A helical minibinder against a YceI-like protein from Hymenobacter

The target was a lipid/polyisoprenoid-binding YceI-like domain-containing protein from Hymenobacter, possibly one domain of it: MSLPICGLLLSLAGGVTTGLAQGKYMTQKGVVSFFSSSILEDIEAHTEQAAGLIDLQTQQLAFSIPIKSFQFKRTLMQEHFNENYMDSDRFPKSSFRGKILDFDPATLASGQSQRVTVEGDLTIHGVTKHLTVTGALQQQSGQLMVNAYFSVAPADYGIEIPLLVRENIAKIVGIKVVMSCEAVSQLTAK

The starting design was a minibinder of 63 residues: GLEELKREHERLVREYEAAVNDAIKKIGDKDPGAEDAHDEVFRLLRKLTKVQKERREEEARLQ

Folding the sequences together gives this model.
């Protein structure tokens, strides 16, 4: 356990100090990828514009992903994704808000990666589902590194993929999250 | 001028830090306004970044 964490806890008695954003981390360049393989075609895309906010003190986090920021190799697939699958004009963003359940400050302070459980609400296509995700946190060079991988079924979010409907088989989309977050205090000091 | 940019920077820092705290509180409270508060944080960050760039450019011009 690092001394700054202990010192912060001991100093909470007096009040609010202007400019203190300790334990709060952000990025506008979060990378989110998804992949689904079907009998007929592969669906694969990524974005580098996910916006994340993480407060290690309260262990709360949120992410927002502009759906139109997803890049596909083929323009037609990108148009289908936005117009036919996600209805991105009506639902321009996917979002998550939740809490880190099993965070160990001492492991983070050591610079070692730690596996964590995150529980919260994921909204896709206007549908919100509660889920639990395993991820990893690591602090390096003043940045908070976040990694997670999890799966969703598009049907759970009211998303129909016409090629898959005929097979009467639930399809799974894998989602990978990789973020390098900067401290809020570092961002304001520039 | 440079002094105006410095004052605007200081003002935006205060607004931005307040918005971050507001977003964190709303996320924890499961407030229906949490998503809007999250968006406001990043809108303010974009404004702050623009002013920081303009300030550096004005400093360089006055060199």
């Amino acid at each position: 356990m690092s001394l700054p964490i202990c010192g912060l806890l001991l100093s909470l008695a007096g009040g609010v100090t202007t400019g203190l954003a300790q334990g709060k981390y952000m990025t506008q360049k979060g990378v989110v990828s998804f992949f689904s393989s079907s009998i007929l075609e592969d669906i694969e895309a990524h974005t580098e514009q996910a916006a994340g906010l993480i407060d290690l003190q309260t262990q709360q986090l949120a992410f927002s992903i502009p759906i139109k920021s997803f890049q596909f190799k083929r323009t037609l697939m990108q148009e289908h994704f936005n117009e036919n699958y996600m209805d991105s004009d009506r639902f321009p963003k996917s979002s998550f808000r939740g809490k880190i359940l099993d965070f160990d400050p001492a492991t983070l302070a050591s610079g070692q990666s730690q596996r964590v459980t995150v529980e919260g609400d994921l909204t896709i296509h206007g549908v919100t589902k509660h889920l639990t995700v395993t991820g990893a946190l690591q602090q390096q060079s003043g940045q908070l590194m976040v990694n997670a991988y999890f799966s969703v079924a598009p049907a759970d979010y009211g998303i129909e993929i016409p090629l898959l409907v005929r097979e009467n088989i639930a399809k799974i989309v894998g989602i990978k999250v990789v973020m390098s977050c900067e401290a809020v205090s570092q961002l304001t000091a520039k | 001028g440079l002094e105006e940019l410095k004052r605007e920077h200081e003002r935006l820092v205060r607004e931005y830090e307040a918005a971050v705290n507001d977003a964190i509180k709303k996320i924890g409270d499961k407030d229906p306004g949490a998503e809007d508060a999250h968006d406001e944080v990043f809108r303010l960050l974009r404004k702050l970044t623009k002013v920081q760039k303009e300030r550096r450019e004005e400093e360089a011009r006055l060199q």

The site combined a stretch of the target's strands with its C-terminal end. On the strands, the binder's first helix laid Val20 against target Lys24 and Ile24 against Leu53 and Asp55, while its second helix brought His38 and Phe42 onto a surface that included Met26, Ala51, Leu53 and Ala62. Binder Val13, Tyr16, Glu17 and Leu48 gathered around Thr188 in a helix near the target's final residue, Lys190. All structures and binding outcomes described here came from computation, and none was measured.

The first variant changed binder leucine 45 to asparagine, in the second helix, where the leucine had rested against target Gln28. The result was a large predicted gain. Asn45 hydrogen-bonded to Gln28 and lay against Met26, while binder Val41 lost its contact with Met26. An amide probably suited the polar end of Gln28 better than a hydrocarbon did. This became the best design so far, the basis for the next variant.

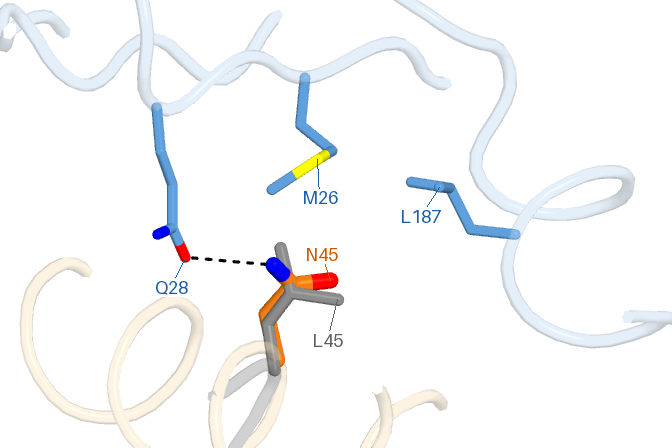
Leucine 45 to asparagine beside target Met26, Gln28 and Leu187, with the old side chain gray, the new one orange and target residues blue. Only one of the repeated predictions is pictured each time, with dashes for its possible hydrogen bonds; the description keeps to bonds found in a majority of the models.

In the first helix, histidine 9 to glutamate replaced a side chain that hydrogen-bonded to the backbone of target Lys190. The variant ranked far worse and was dropped. Glu9 found no lasting partner, and binder Arg55 also lost its bond to Lys190, although Asn45 gained contact with target Leu187 and Arg46 with Gln28. A carboxylate cannot donate a hydrogen bond, and it may have been repelled by the oxygens at the end of the target chain.

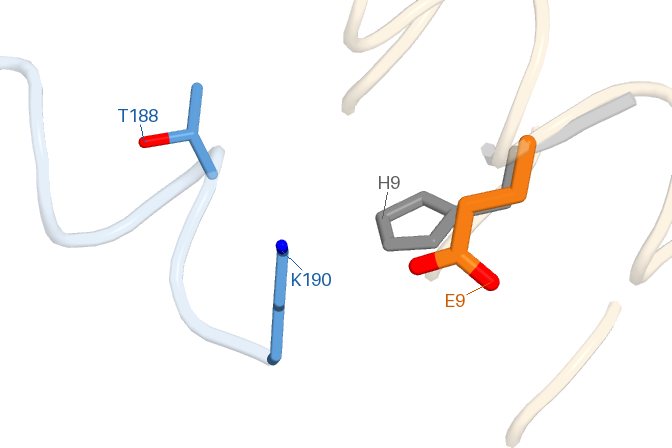
Histidine 9 to glutamate, with target Thr188 and Lys190.

Asparagine 21 to aspartate altered a first-helix residue that only grazed target Lys24. The substitution was computed to be unfavorable and was not kept. Asp21 did form a salt bridge with Lys24, so the contacts did not explain the loss. An exposed ion pair may fail to repay the cost of displacing water from its charges.

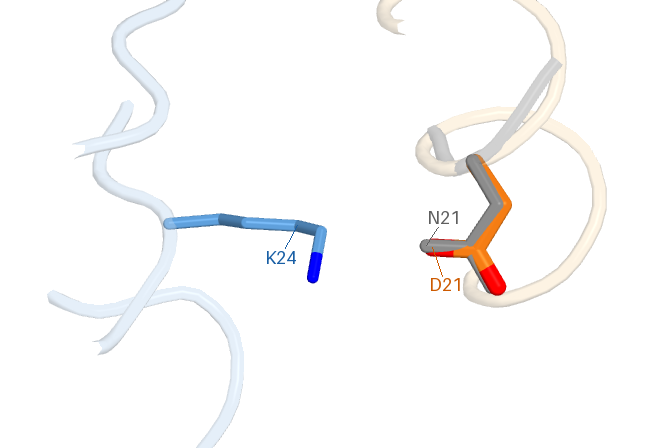
Asparagine 21 to aspartate, with target Lys24.

Glutamate 35 to arginine reversed a charge in the second helix, at a position in faint contact with target Lys93 and Ser95. A large predicted loss followed, and the variant was discarded. The binder could no longer be placed reliably, leaving no new contacts to interpret. A long cation may have been unwelcome so near Lys93.

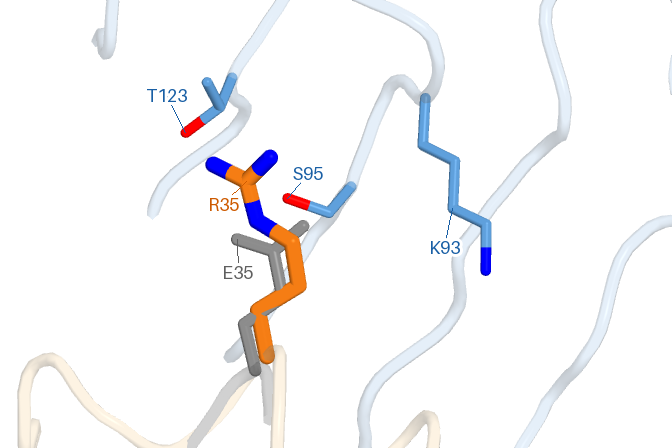
Glutamate 35 to arginine, with target Lys93, Ser95 and Thr123.

Next came histidine 38 to arginine. The histidine had hydrogen-bonded to the backbone of target Ala51 and nestled against Gly52, Ala62 and Phe63. This variant ranked far worse and was set aside. Its position on the target was again uncertain. A flexible, charged side chain was plausibly a poor replacement for a compact ring on this largely nonpolar patch.

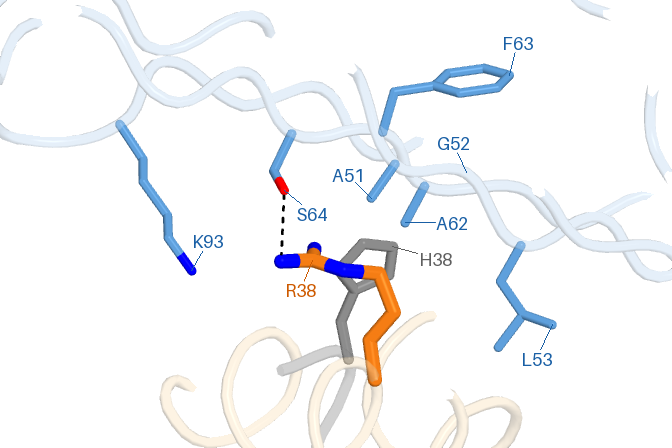
Histidine 38 to arginine, with target Ala51, Gly52, Leu53, Ala62, Phe63, Ser64 and Lys93.

Arginine 46 to threonine shortened a second-helix side chain that merely brushed target Gln28. The change brought a predicted gain and was carried forward. Thr46 made equally little contact, but binder Phe42 gained a hydrogen bond to Gln28 involving the backbone, and His38 exchanged contact with Gly52 for contact with Ala51. The benefit may have been indirect, with a smaller, neutral residue allowing the helix to settle differently.

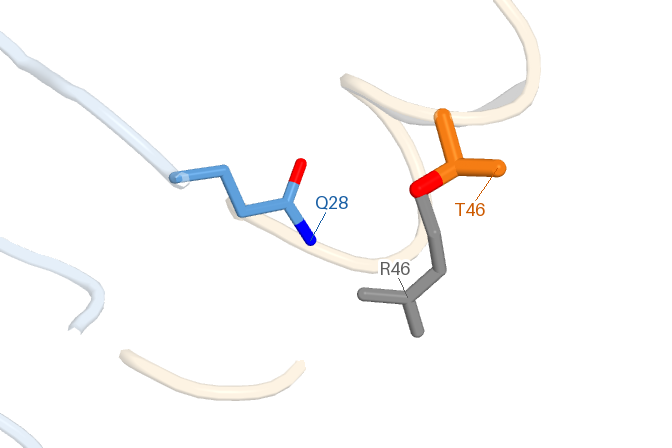
Arginine 46 to threonine, with target Gln28.

On that background, aspartate 39 to tyrosine replaced the second-helix residue that formed a salt bridge with target Lys93. The computed effect was strongly unfavorable, and the aspartate stayed. Tyr39 scarcely reached the lysine, while binder His38 lost contact with Ala51 and Phe42 with Leu53. The bulky ring seemed both to give up a polar partnership and to disturb its neighbors.

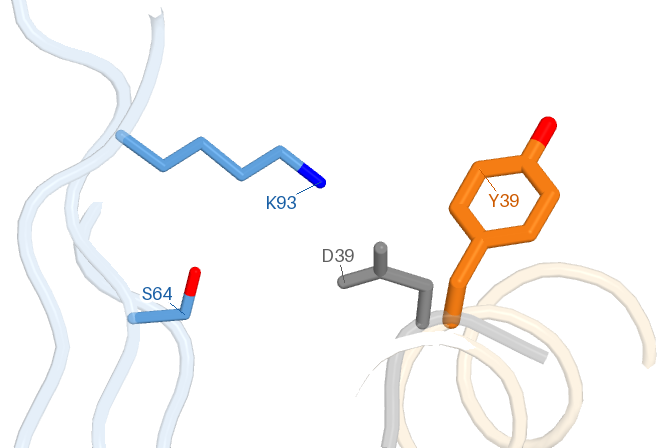
Aspartate 39 to tyrosine, with target Ser64 and Lys93.

Tyrosine 16 to phenylalanine removed a hydroxyl from a first-helix ring lying against target Val184 and Thr188. The variant ranked better and became the best design so far. Phe16 kept those contacts and added Met26. Elsewhere, binder Val41 met Met26, Phe42 met Thr27 and Leu48 met Thr188, although His9 lost its bond to Lys190. Without a hydroxyl to satisfy, the ring probably fitted more comfortably among the nonpolar groups.

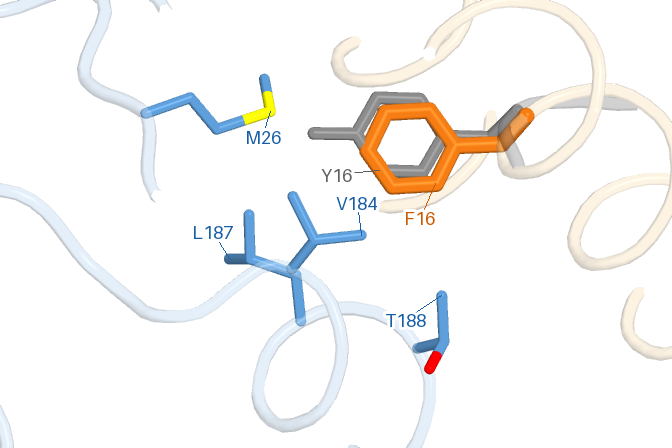
Tyrosine 16 to phenylalanine, with target Met26, Val184, Leu187 and Thr188.

Histidine 38 to phenylalanine revisited the ring that bonded to the target's Ala51 backbone and now touched Ala51, Leu53, Ala62 and Phe63. The ranking was about the same, so histidine remained. Phe38 lacked the hydrogen bond but extended its contacts to Gly52 and Ser64. Binder Ile24 and Ile27 gained contacts with target Lys24 and Arg97, respectively, while Asp31 lost its bond to Arg97 and Phe42 left Thr27. Broader packing may have offset the missing bond. Taken with the arginine variant, this suggested that a flat, neutral ring was what mattered.

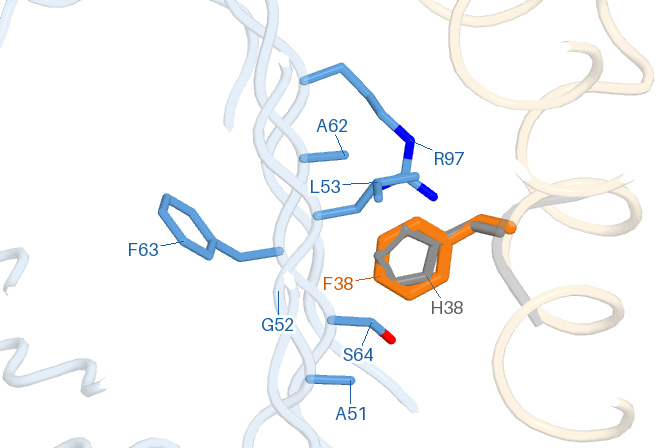
Histidine 38 to phenylalanine, with target Ala51, Gly52, Leu53, Ala62, Phe63, Ser64 and Arg97.

Aspartate 39 to asparagine took the charge from the binder's salt bridge with target Lys93. There was neither a predicted gain nor a loss, and the substitution was not adopted. Asn39 hydrogen-bonded to the lysine, and His38 shifted from Ala51 and Leu53 toward Gly52 and a bond with Ser64. A small polar partner apparently sufficed, so lost charge alone was unlikely to explain the tyrosine result.

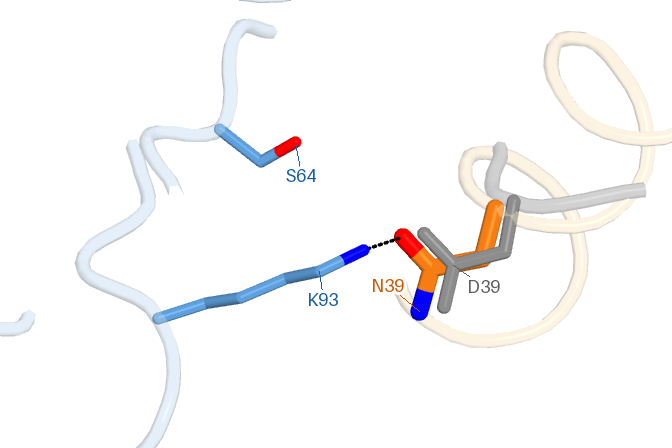
Aspartate 39 to asparagine, with target Ser64 and Lys93.

Late in the second helix, arginine 55 to glutamate replaced a hydrogen-bond donor to the backbone of target Lys190. The variant ranked level with the best design so far and was not retained. Glu55 made no persistent contact. Binder Gly28 gained a backbone hydrogen bond to target Gln60, and Leu48 slipped from Thr188. The arginine's bond appeared to contribute little.

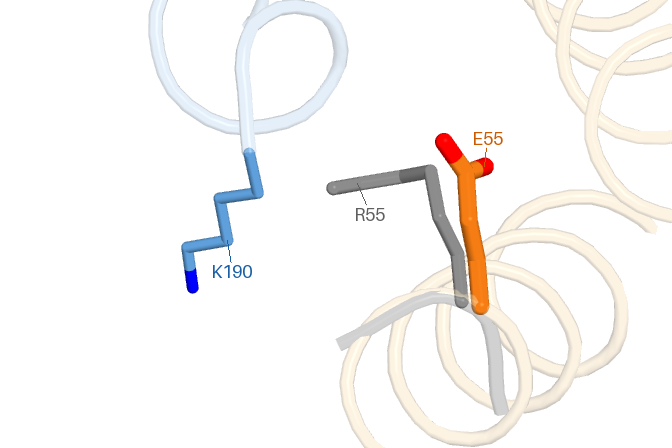
Arginine 55 to glutamate, with target Lys190.

Arginine 55 to glutamine put a neutral amide in place of the same partner of the Lys190 backbone. The computed outcome was essentially unchanged, and arginine stayed. Gln55 likewise failed to engage the target. With positive, negative and neutral residues ranking alike, this position probably lay at the tolerant fringe of the interface.

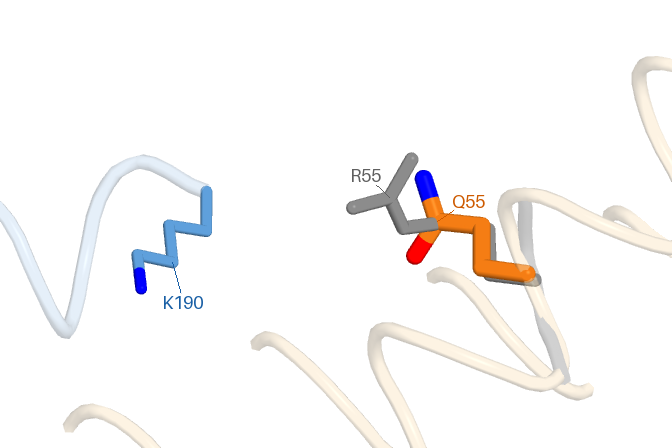
Arginine 55 to glutamine, with target Lys190.

Glutamate 17 to glutamine neutralized a first-helix residue resting against target Thr188. It made no appreciable difference to the ranking and was not carried forward. Gln17 preserved the contact, while binder Ala34 gained one with Arg97 and Leu48 lost one with Thr188. The shape of this side chain seemed to count for more than its charge.

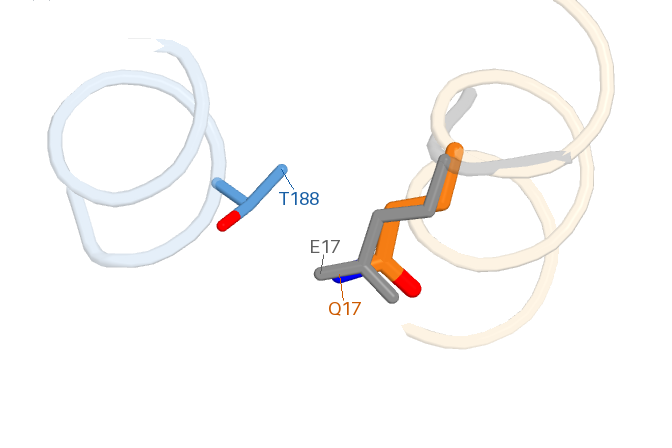
Glutamate 17 to glutamine, with target Thr188.

Leucine 48 to methionine exchanged a branched second-helix side chain touching target Thr188 for a longer, more flexible one. The change was computed to be neutral, and leucine was kept. Met48 reached Leu187 as well as Thr188. Its extra reach may have been balanced by the cost of ordering a flexible chain.

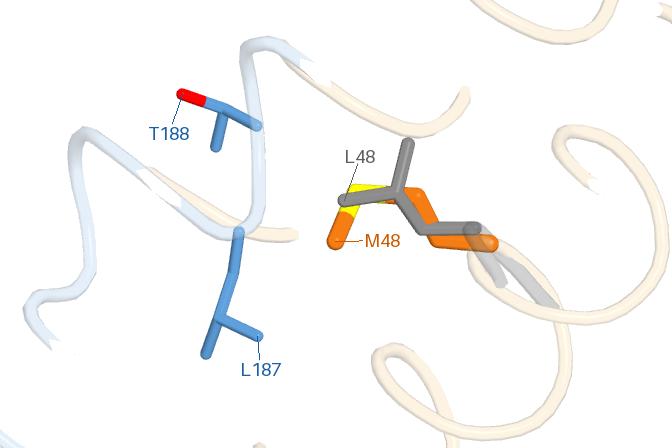
Leucine 48 to methionine, with target Leu187 and Thr188.

Histidine 9 to lysine changed a residue that by now only skimmed target Thr188 and Lys190. The variant ranked much as before and was passed over. Lys9 restored a hydrogen bond to the Lys190 backbone. Since that bond had come and gone without an evident effect, the earlier result with glutamate more likely reflected its negative charge than the missing bond.

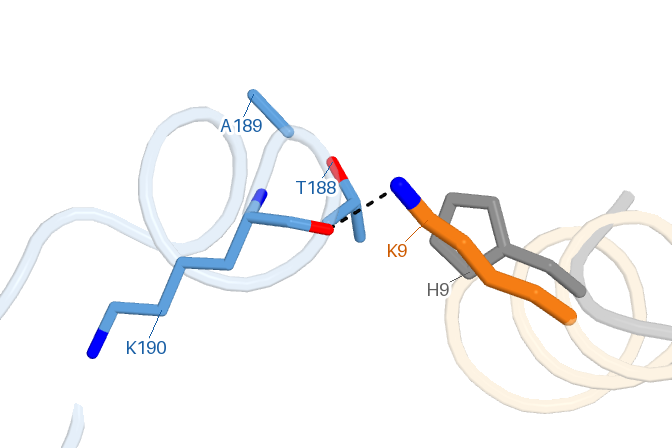
Histidine 9 to lysine, with target Thr188, Ala189 and Lys190.

Glutamine 52 to tyrosine replaced a second-helix amide that hydrogen-bonded to the backbone of target Leu187 and lay alongside Lys190. The outcome was a predicted loss, so glutamine remained. Tyr52 still touched Lys190 but made no bond to Leu187. Binder Leu48 parted from Thr188, Arg55 from the Lys190 backbone and His38 from Leu53. The rigid ring probably could not reproduce the amide's fit against the end of the target helix.

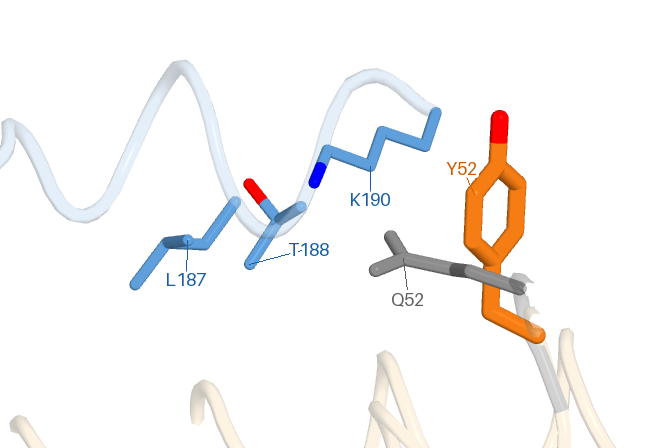
Glutamine 52 to tyrosine, with target Leu187, Thr188 and Lys190.

Glutamate 35 to glutamine removed the charge from the binder residue in light contact with target Lys93 and Ser95. The ranking held roughly steady, and the substitution was not taken up. Gln35 brushed those residues along with Ser64 and Arg97. Binder Ala34 gained contact with Arg97, while His38 lost Phe63 and Leu48 lost Thr188. A negative charge thus seemed unnecessary, which pointed to added positive charge or bulk as the difficulty with arginine.

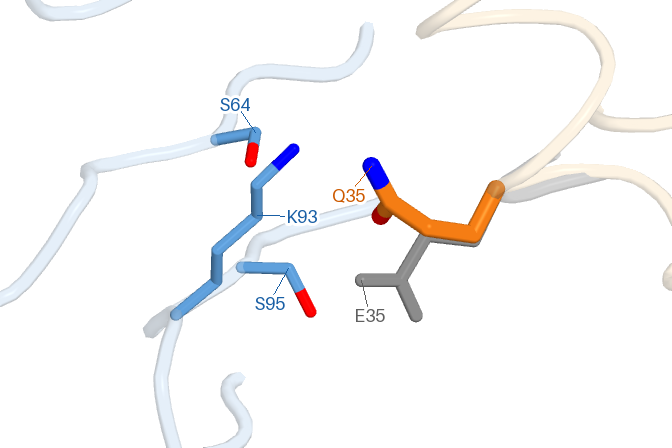
Glutamate 35 to glutamine, with target Ser64, Lys93 and Ser95.

The best design overall combined leucine 45 to asparagine, arginine 46 to threonine and tyrosine 16 to phenylalanine. It ranked far better than the start, and its interface was predicted with confidence. Its sequence was: GLEELKREHERLVREFEAAVNDAIKKIGDKDPGAEDAHDEVFRLNTKLTKVQKERREEEARLQ

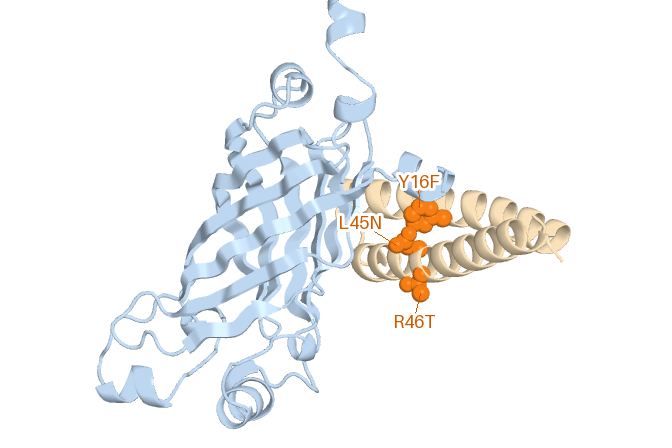
The final complex, with the target pale blue, the binder pale orange and side chains that differ from the start as orange spheres.

The predictions favored an interface built around neutral rings: binder Phe16, preferred to tyrosine, against target Met26, Val184 and Thr188, and histidine or phenylalanine at 38 over Ala51, Leu53, Ala62 and Phe63. Binder Phe42, Val13, Val20, Ile24, Ile27 and Val41 supplied further packing, though none was varied. Near target Gln28, modest polar residues were preferred, asparagine at 45 and threonine at 46, although in the final model Asn45 kept its Met26 contact without the Gln28 hydrogen bond. Position 39 was best served by a small polar partner for Lys93, and position 52 by glutamine bonding to the Leu187 backbone.

Positions 17, 48 and 55 tolerated the substitutions tried, and an added salt bridge or hydrogen bond did not by itself bring a predicted gain. The predictions argued for avoiding acidic residues at binder positions 9 and 21, arginine at 35 and 38, and tyrosine at 39 and 52.